# Designing a helical minibinder for a DUF1805 protein

This site on a DUF1805 domain-containing protein from Methanomicrobiales posed a problem of mixed chemistry. Hydrophobic side chains lay beside charged groups and exposed loop backbone, and covering the former risked stripping water from the latter.

Target sequence: MKGEIIRLGKKEIEGFVIPIGKVNLVFARTDKGLVGCGAFDVMALEKFGYAAAKVRPKGESVGDLDDLMNGEIAAANPSAEKLGIKEGMTGKDAIALL

Starting binder, 83 residues: SEFLRVFAEGGEGSEEFLIALSVFLNAIAEYPEEYARYFVEEESDEILDRAIEAMERAARRVGDERLLERVRRFREVVERARQ

This is the structural model for those sequences.
């Protein structure tokens, strides 16, 4: 998979928009974990030890990286919480903690 | 499809594999008939079969019955979509 670079200050984070049927799979990741759209099962990822959080959209859906960054964290698994990611954060603030 | 190639070509336990598996568990498995039809139309039978086999192996290794049931259900729906 190839991604787009999201720049947050000095930090560069890989972002992805992958069409799957009628919806887009949208997420941003680093070697520490990911922040994704509602398609992710963050608790399944905790089972494999992978830090993950998902956003609820501000608008109708998470269709691109701007939607992801403007969204609100709806769930964060324990590994993501150790990074400081919490429910209620913007996606942008959560992505900055990856 | 790039999504299925991660399962067919990626190592089990790789970051890409785990990402794809999480999406499968939550999004794809909830609408199995629609996604089965989509993947049967968009992918070779070989790629799709290898992806499903890889998902099942991962589910068996972690012992997650919810994951196993969703993978097996999806396999059945894919077989019906091919008929």
């Amino acid at each position: 998979m190839k991604g787009e670079i999201i720049r947050l200050g000095k930090k560069e984070i890989e972002g992805f928009v992958i069409p799957i049927g009628k919806v887009n799979l949208v997420f941003a990741r680093t070697d520490k974990g990911l922040v994704g759209c509602g398609a992710f099962d963050v608790m399944a990822l905790e089972k494999f030890g992978y830090a993950a959080a998902k956003v609820r959209p501000k608008g109708e859906s998470v269709g691109d990286l701007d939607d992801l960054m403007n969204g609100e964290i709806a769930a964060a698994n324990p590994s993501a919480e150790k990074l400081g990611i919490k429910e209620g954060m913007t996606g942008k603030d959560a992505i900055a903690l990856l | 499809s790039e999504f299925l190639r991660v399962f067919a070509e990626g190592g089990e336990g790789s970051e890409e594999f785990l990402i794809a598996l999480s999406v499968f568990l939550n999004a794809i498995a909830e609408y199995p008939e629609e996604y089965a039809r989509y993947f049967v139309e968009e992918e070779s039978d070989e790629i799709l079969d290898r992806a499903i086999e890889a998902m099942e192996r991962a589910a068996r290794r972690v012992g997650d019955e919810r994951l196993l049931e969703r993978v097996r259900r999806f396999r059945e729906v894919v077989e019906r979509a091919r008929q």

Each round mutated the running best binder, and residues belong to the binder unless marked as the target's. All structures, and every gain, loss or tie described, were computed rather than measured.

## Round 1: p.Ser22Met, p.Glu34Thr, p.Tyr35Phe

These mutations in helices 2 and 3 ranked lower than the starting design. Ser22 had hydrogen-bonded to the backbone of target Asp41, which methionine's side chain cannot do. Tyr35 had rested against target Ile20, while Glu34 only grazed target Lys22. The variant could not be placed reliably, leaving the cause uncertain.

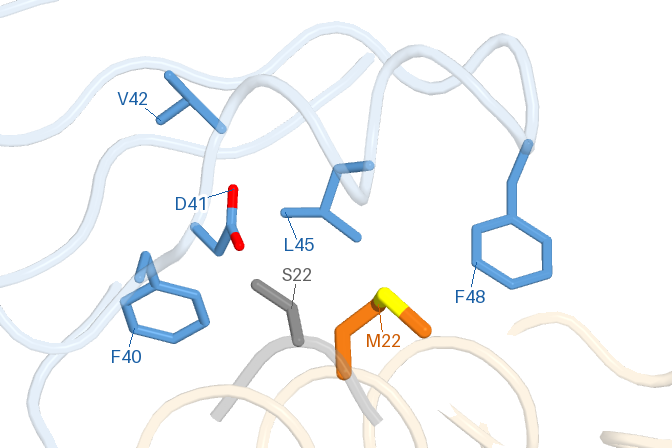
The p.Ser22Met site near target Asp41 and Leu45, with the old side chain gray, the new one orange and target residues blue. Dashes in these pictures mark polar contacts in a single prediction; only those that persist from model to model count as bonds in the text.

## Round 2: p.Glu15Asp, p.Glu16Val, p.Leu21Lys

This helix 2 variant was predicted to bind more weakly. Both glutamates had formed salt bridges with target Arg29, and Leu21 had leaned on target Phe48. No dependable complex emerged, but shortening one acid, removing the other and putting a charge beside the ring could each have hurt.

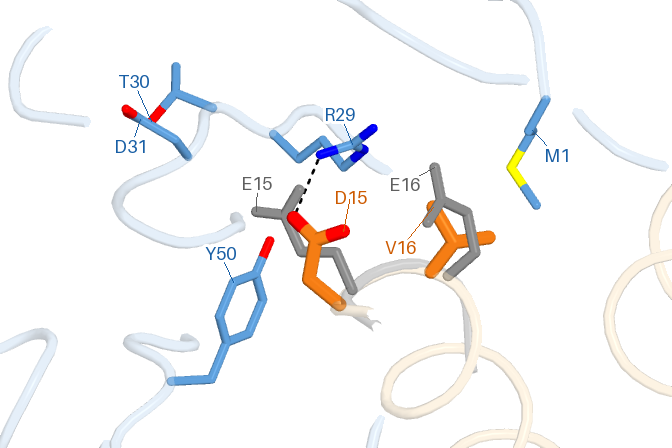
Mutations p.Glu15Asp and p.Glu16Val near target Met1, Arg29 and Tyr50.

## Round 3: p.Glu15Arg, p.Ser22Tyr, p.Phe39Asn

By the model, this combination was less likely to bind. Its position on the target was unresolved. Arginine may have turned the attraction to target Arg29 into repulsion, and tyrosine may have crowded the serine's spot. Phe39, in helix 3, had only brushed target Ile20.

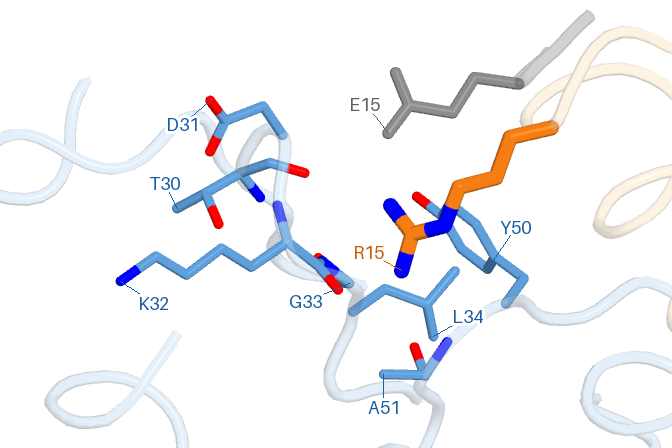
Mutation p.Glu15Arg, overlaid on the earlier pose, near target Leu34 and Tyr50.

## Round 4: p.Ile19Ala, p.Tyr38Gln

With smaller side chains in helices 2 and 3, the design ranked about the same and was not kept. Ala19 still met target Phe27 and Phe40 but no longer reached target Leu34, and Gln38 scarcely met target Ile20 and Gly21, which tyrosine had covered. Glu15 also lost its polar bonds to target Arg29 and Tyr50. The contacts did not explain this tolerance.

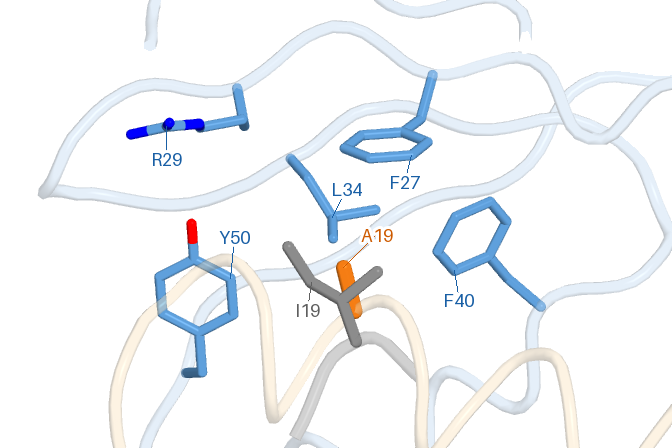
Mutation p.Ile19Ala among target Phe27, Leu34 and Phe40.

## Round 5: p.Ser22Ala, p.Tyr35Leu

Together these mutations were predicted to destabilize the complex. Alanine removed the hydroxyl that had bonded to the backbone of target Asp41, without adding bulk, while leucine replaced the ring beside target Ile20. Lacking a trustworthy structure or a single mutant, the round could not separate their effects.

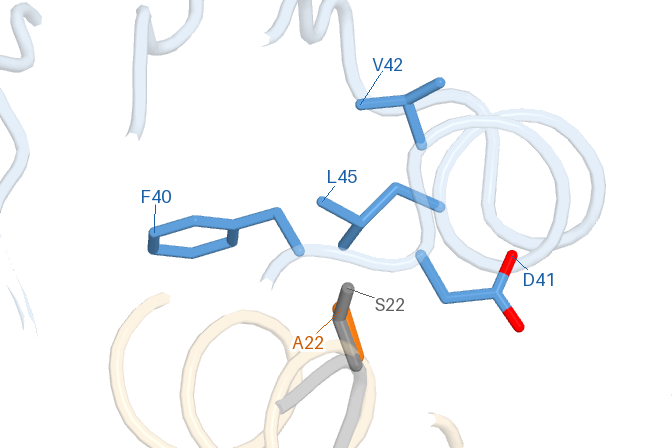
Mutation p.Ser22Ala beside target Asp41 and Leu45.

## Round 6: p.Glu15Arg, p.Ser22Ile

This helix 2 pair ranked lower. The model found no convincing arrangement for it. Reversing the charge that had paired with target Arg29 was one plausible cost, and wedging a branched side chain against the loop at target Asp41 was another.

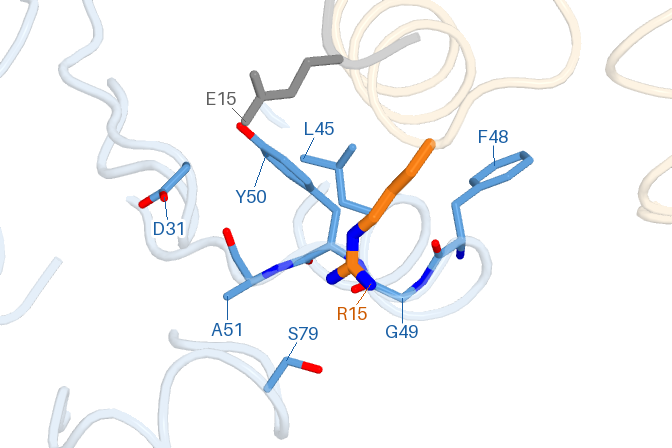
Mutation p.Glu15Arg, superposed on the earlier pose, near target Phe48 and Tyr50.

## Round 7: p.Glu16Ser, p.Asn26Asp

Weaker binding was predicted for these helix 2 mutations, and the geometry was uncertain. Asn26 had hydrogen-bonded to the backbone of target Gly38 and Ala39. Aspartate has a similar shape, but it lacks the amide donor and might have repelled target Asp41. Ser16 could not replace the salt bridge to target Arg29.

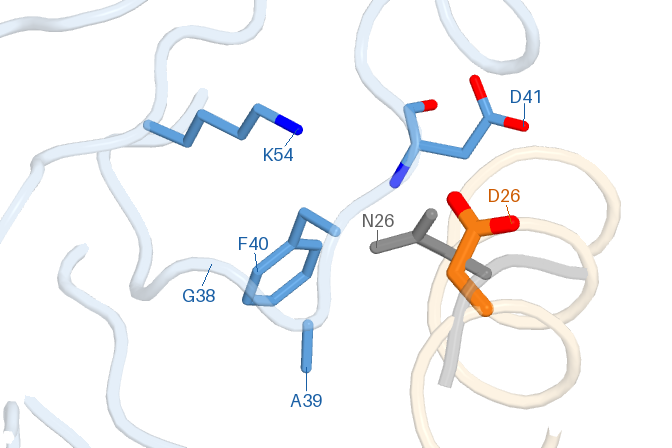
Mutation p.Asn26Asp, overlaid on the earlier pose, near target Gly38, Ala39 and Asp41.

## Round 8: p.Glu2Asp, p.Val62Ile, p.Arg66Ser

Mutating helices 1, 4 and 5 left the ranking essentially unchanged, so the starting design remained the running best. Ser66 gave up a salt bridge to target Asp41, but Arg70 formed one, possibly compensating. Ile62 reached target Lys47 as well as target Phe48, and position 2 lost only a glancing contact with target Met1.

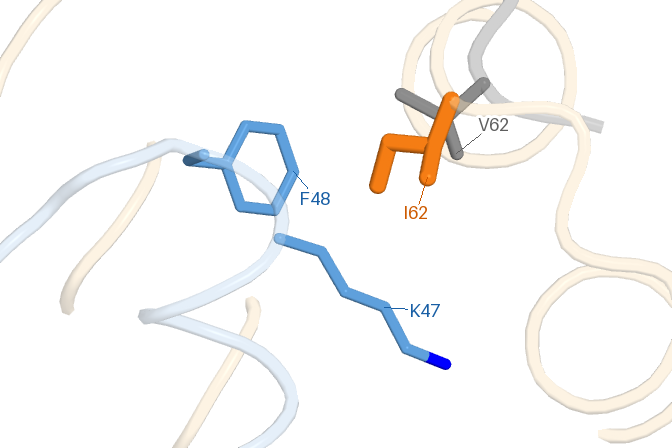
Mutation p.Val62Ile beside target Lys47 and Phe48.

## Round 9: p.Asn26Asp, p.Phe39His

The model judged this variant less likely to bind and could not settle its placement. A second decline with Asp26 suggested that the loop at target Ala39 preferred a neutral amide, although the more polar His39 near target Ile20 may have contributed.

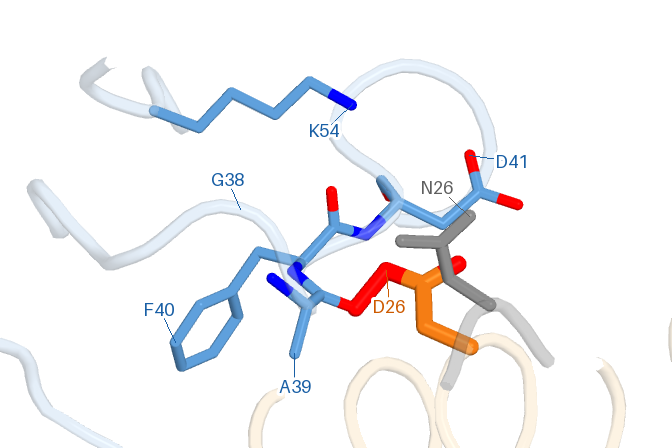
Mutation p.Asn26Asp beside target Gly38, Ala39, Phe40 and Asp41.

## Round 10: p.Ala20Leu, p.Val23Ala, p.Tyr35Leu

This variant was predicted to bind more tightly and became the running best. On helix 2, Leu20 reached target Met1 and Phe27, where alanine had made no lasting contact. Ala23 retained target Leu25 and Phe40 and added target Ala39, while Leu35 stayed against target Ile20.

Better distributed hydrophobic bulk plausibly outweighed the hydrogen bonds lost from Ser22 to target Asp41 and from Asn26 to target Gly38. Since Leu35 was compatible with a gain here, suspicion for round 5 shifted toward Ala22.

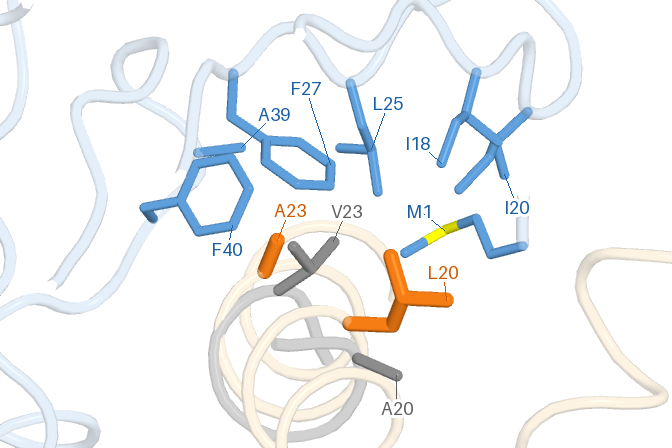
Mutations p.Val23Ala and p.Ala20Leu among target Met1, Leu25, Phe27 and Phe40.

## Round 11: p.Phe3Tyr, p.Glu15Asn, p.Leu35Val

Against the new running best, this set ranked lower. Phe3, in helix 1, had nestled among target Ile18, Ile20 and Leu25. Tyrosine kept only the first and turned to target Met1, perhaps because its hydroxyl suited that nonpolar patch poorly. Asn15 lost the salt bridge to target Arg29, whereas Val35 still met target Ile20.

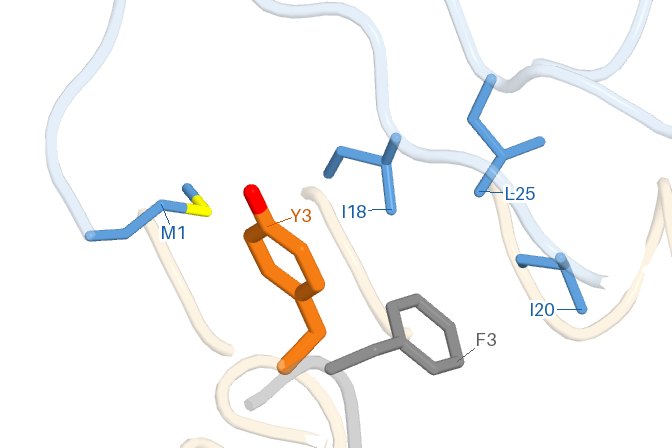
Mutation p.Phe3Tyr near target Met1, Ile18, Ile20 and Leu25.

## Round 12: p.Leu18Gln, p.Val62Ile

These mutations in helices 2 and 4 were predicted to stabilize the complex, and both were carried forward. Each new side chain kept contact with target Phe48, though position 62 no longer met target Lys47. Ser22 gained a backbone-to-backbone hydrogen bond with target Asp41, suggesting that helix 2 sat better. Ile62 had appeared in the neutral round 8, which pointed to Gln18 without isolating it.

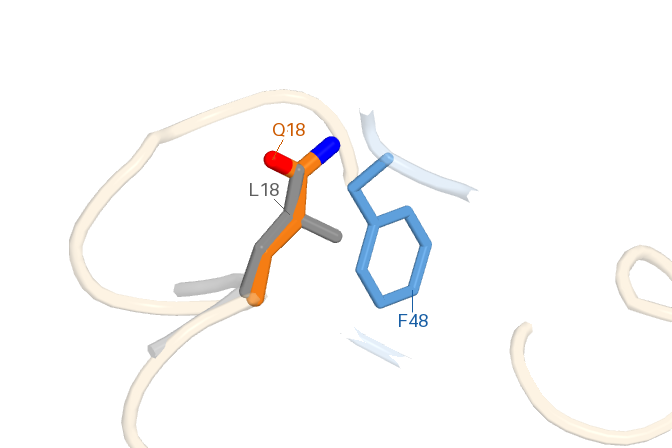
Mutation p.Leu18Gln beside target Phe48.

## Round 13: p.Ala23Phe, p.Asn26Val

This helix 2 pair was predicted to bind far more weakly. Val26 touched target Ala39 and Asp41 but lost asparagine's backbone hydrogen bond to the former. Phe23 added contact with target Ile20, yet Phe3, Leu20 and Phe24 lost target Leu25, Phe27 and Ile20, respectively. The large ring may have propped its neighbors away from the surface.

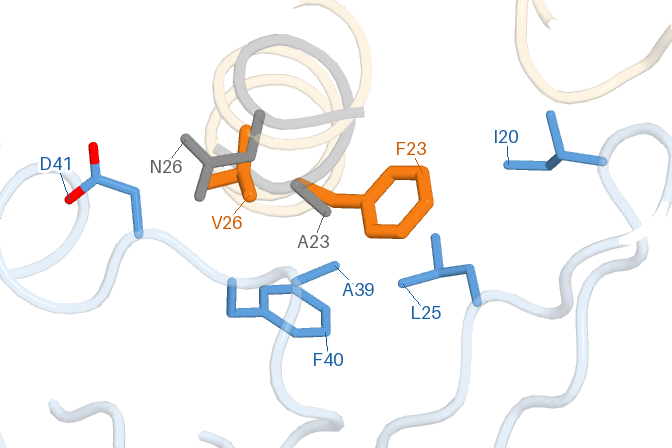
Mutations p.Ala23Phe and p.Asn26Val near target Ile20, Leu25, Ala39 and Asp41.

## Round 14: p.Gln18Gly, p.Glu34Ser

With these side chains cut back, the design ranked far lower. Gly18 left target Phe48 and only skimmed target Leu45, Ser34 lost target Lys22, and the backbone bond between Ser22 and target Asp41 gave way to a side-chain bond. Glycine may have both removed packing and loosened helix 2.

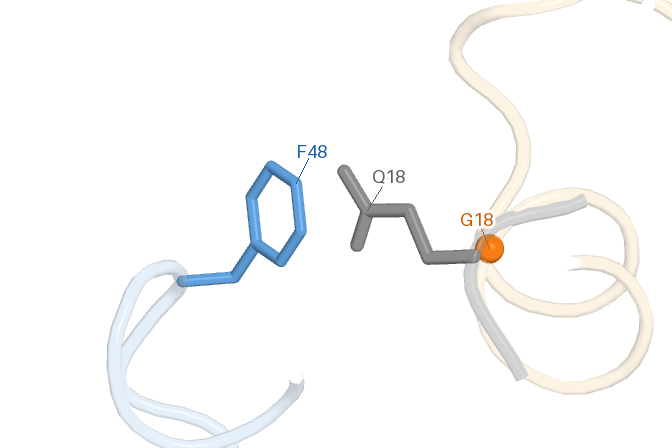
Mutation p.Gln18Gly beside target Phe48.

## Round 15: p.Gly13Glu, p.Glu34Asp

By the model, this variant was more likely to bind, and it became the running best. Loop position 13 made no persistent target contact before or after, and Asp34 let go of target Lys22, so the contacts did not explain the gain. That lysine contact seemed dispensable, making Gly18 the likelier cause of the drop in round 14.

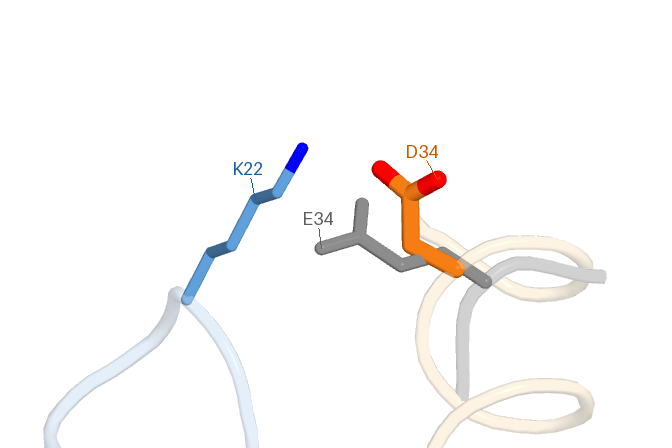
Mutation p.Glu34Asp near target Lys22.

## Round 16: p.Glu16Trp, p.Asn26Met

These hydrophobic replacements were predicted to destabilize the complex greatly. Trp16 spread over target Met1, Phe16, Phe27 and Arg29, and Met26 lay against target Asp41, but the old hydrogen bonds to the backbone of target Met1 and Ala39 vanished. So did those from Ser22 to target Asp41 and from Gln18 to target Tyr50. The added surface apparently could not repay the lost polar pairing.

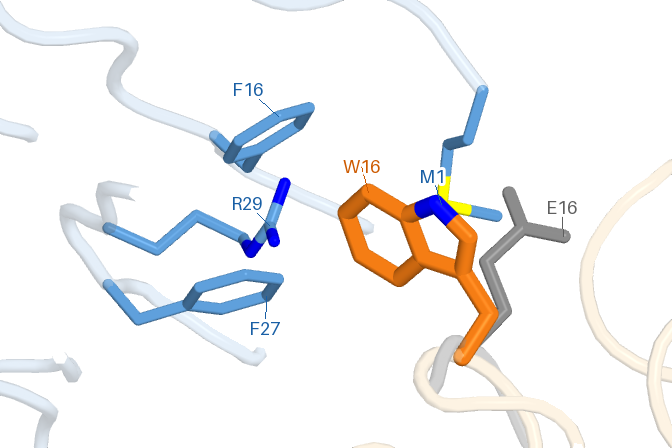
Mutation p.Glu16Trp among target Met1, Phe16, Phe27 and Arg29.

## Round 17: p.Glu30Met, p.Leu67Val

These mutations in helices 2 and 5 ranked lower and were dropped. Neither position engaged the target steadily before or after, yet the backbone bond from Ser22 to target Asp41 disappeared. An indirect effect through the binder's own packing was possible.

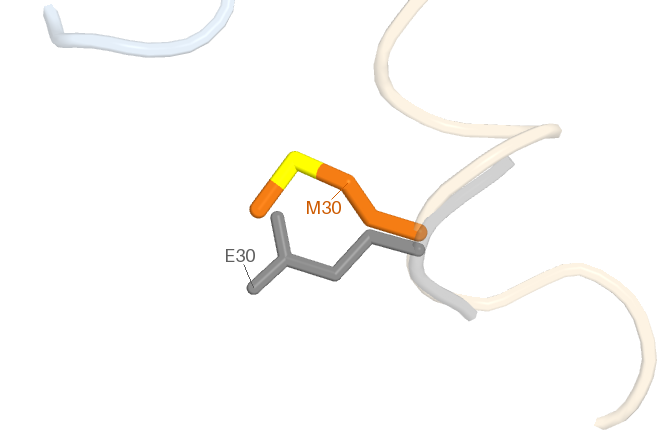
Mutation p.Glu30Met, with no target residue near enough to draw.

## The final design

The overall best came from round 15 and ranked far higher than the start, with a confidently predicted interface. It carried p.Gly13Glu, p.Leu18Gln, p.Ala20Leu, p.Val23Ala, p.Glu34Asp, p.Tyr35Leu and p.Val62Ile.

Final sequence: SEFLRVFAEGGEESEEFQILLSAFLNAIAEYPEDLARYFVEEESDEILDRAIEAMERAARRIGDERLLERVRRFREVVERARQ

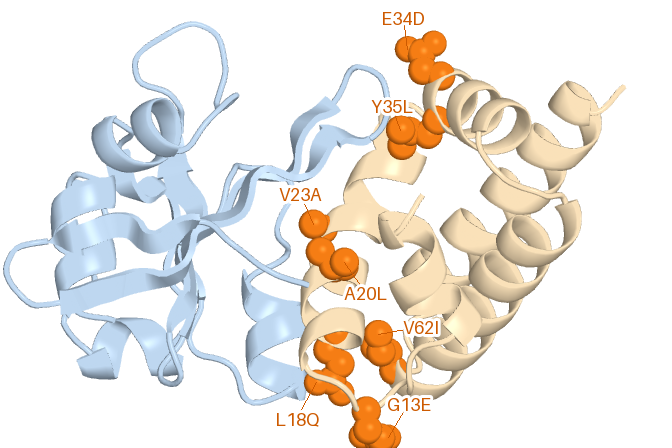
The final complex, with the target pale blue, the binder pale orange and side chains that differ from the start as orange spheres.

## What the predictions favored

Mutations always came in groups, so these preferences were inferred. The predictions favored hydrophobic side chains of well-matched size over the target's strands. On helix 2, Ile19 and Leu20 met target Phe27, although alanine was tolerated at 19, and a small Ala23 faced target Leu25 and Phe40. Phe3, Phe24, Leu35, Tyr38 and Phe39 surrounded target Ile20, while Gln18 and Ile62 flanked target Phe48.

Around that core, the model preferred polar partners: a small serine at 22 and a neutral amide at 26 for the backbone of target Asp41 and Ala39, and glutamates at 15 and 16 for target Arg29 and the backbone of target Met1.

The choices to avoid were replacing Ser22 or Asn26, giving up either glutamate, and placing glycine at 18 or a large ring at 23. Variants that gained hydrophobic contact while sacrificing the Asn26 hydrogen bond to target Ala39 were predicted to bind far more weakly.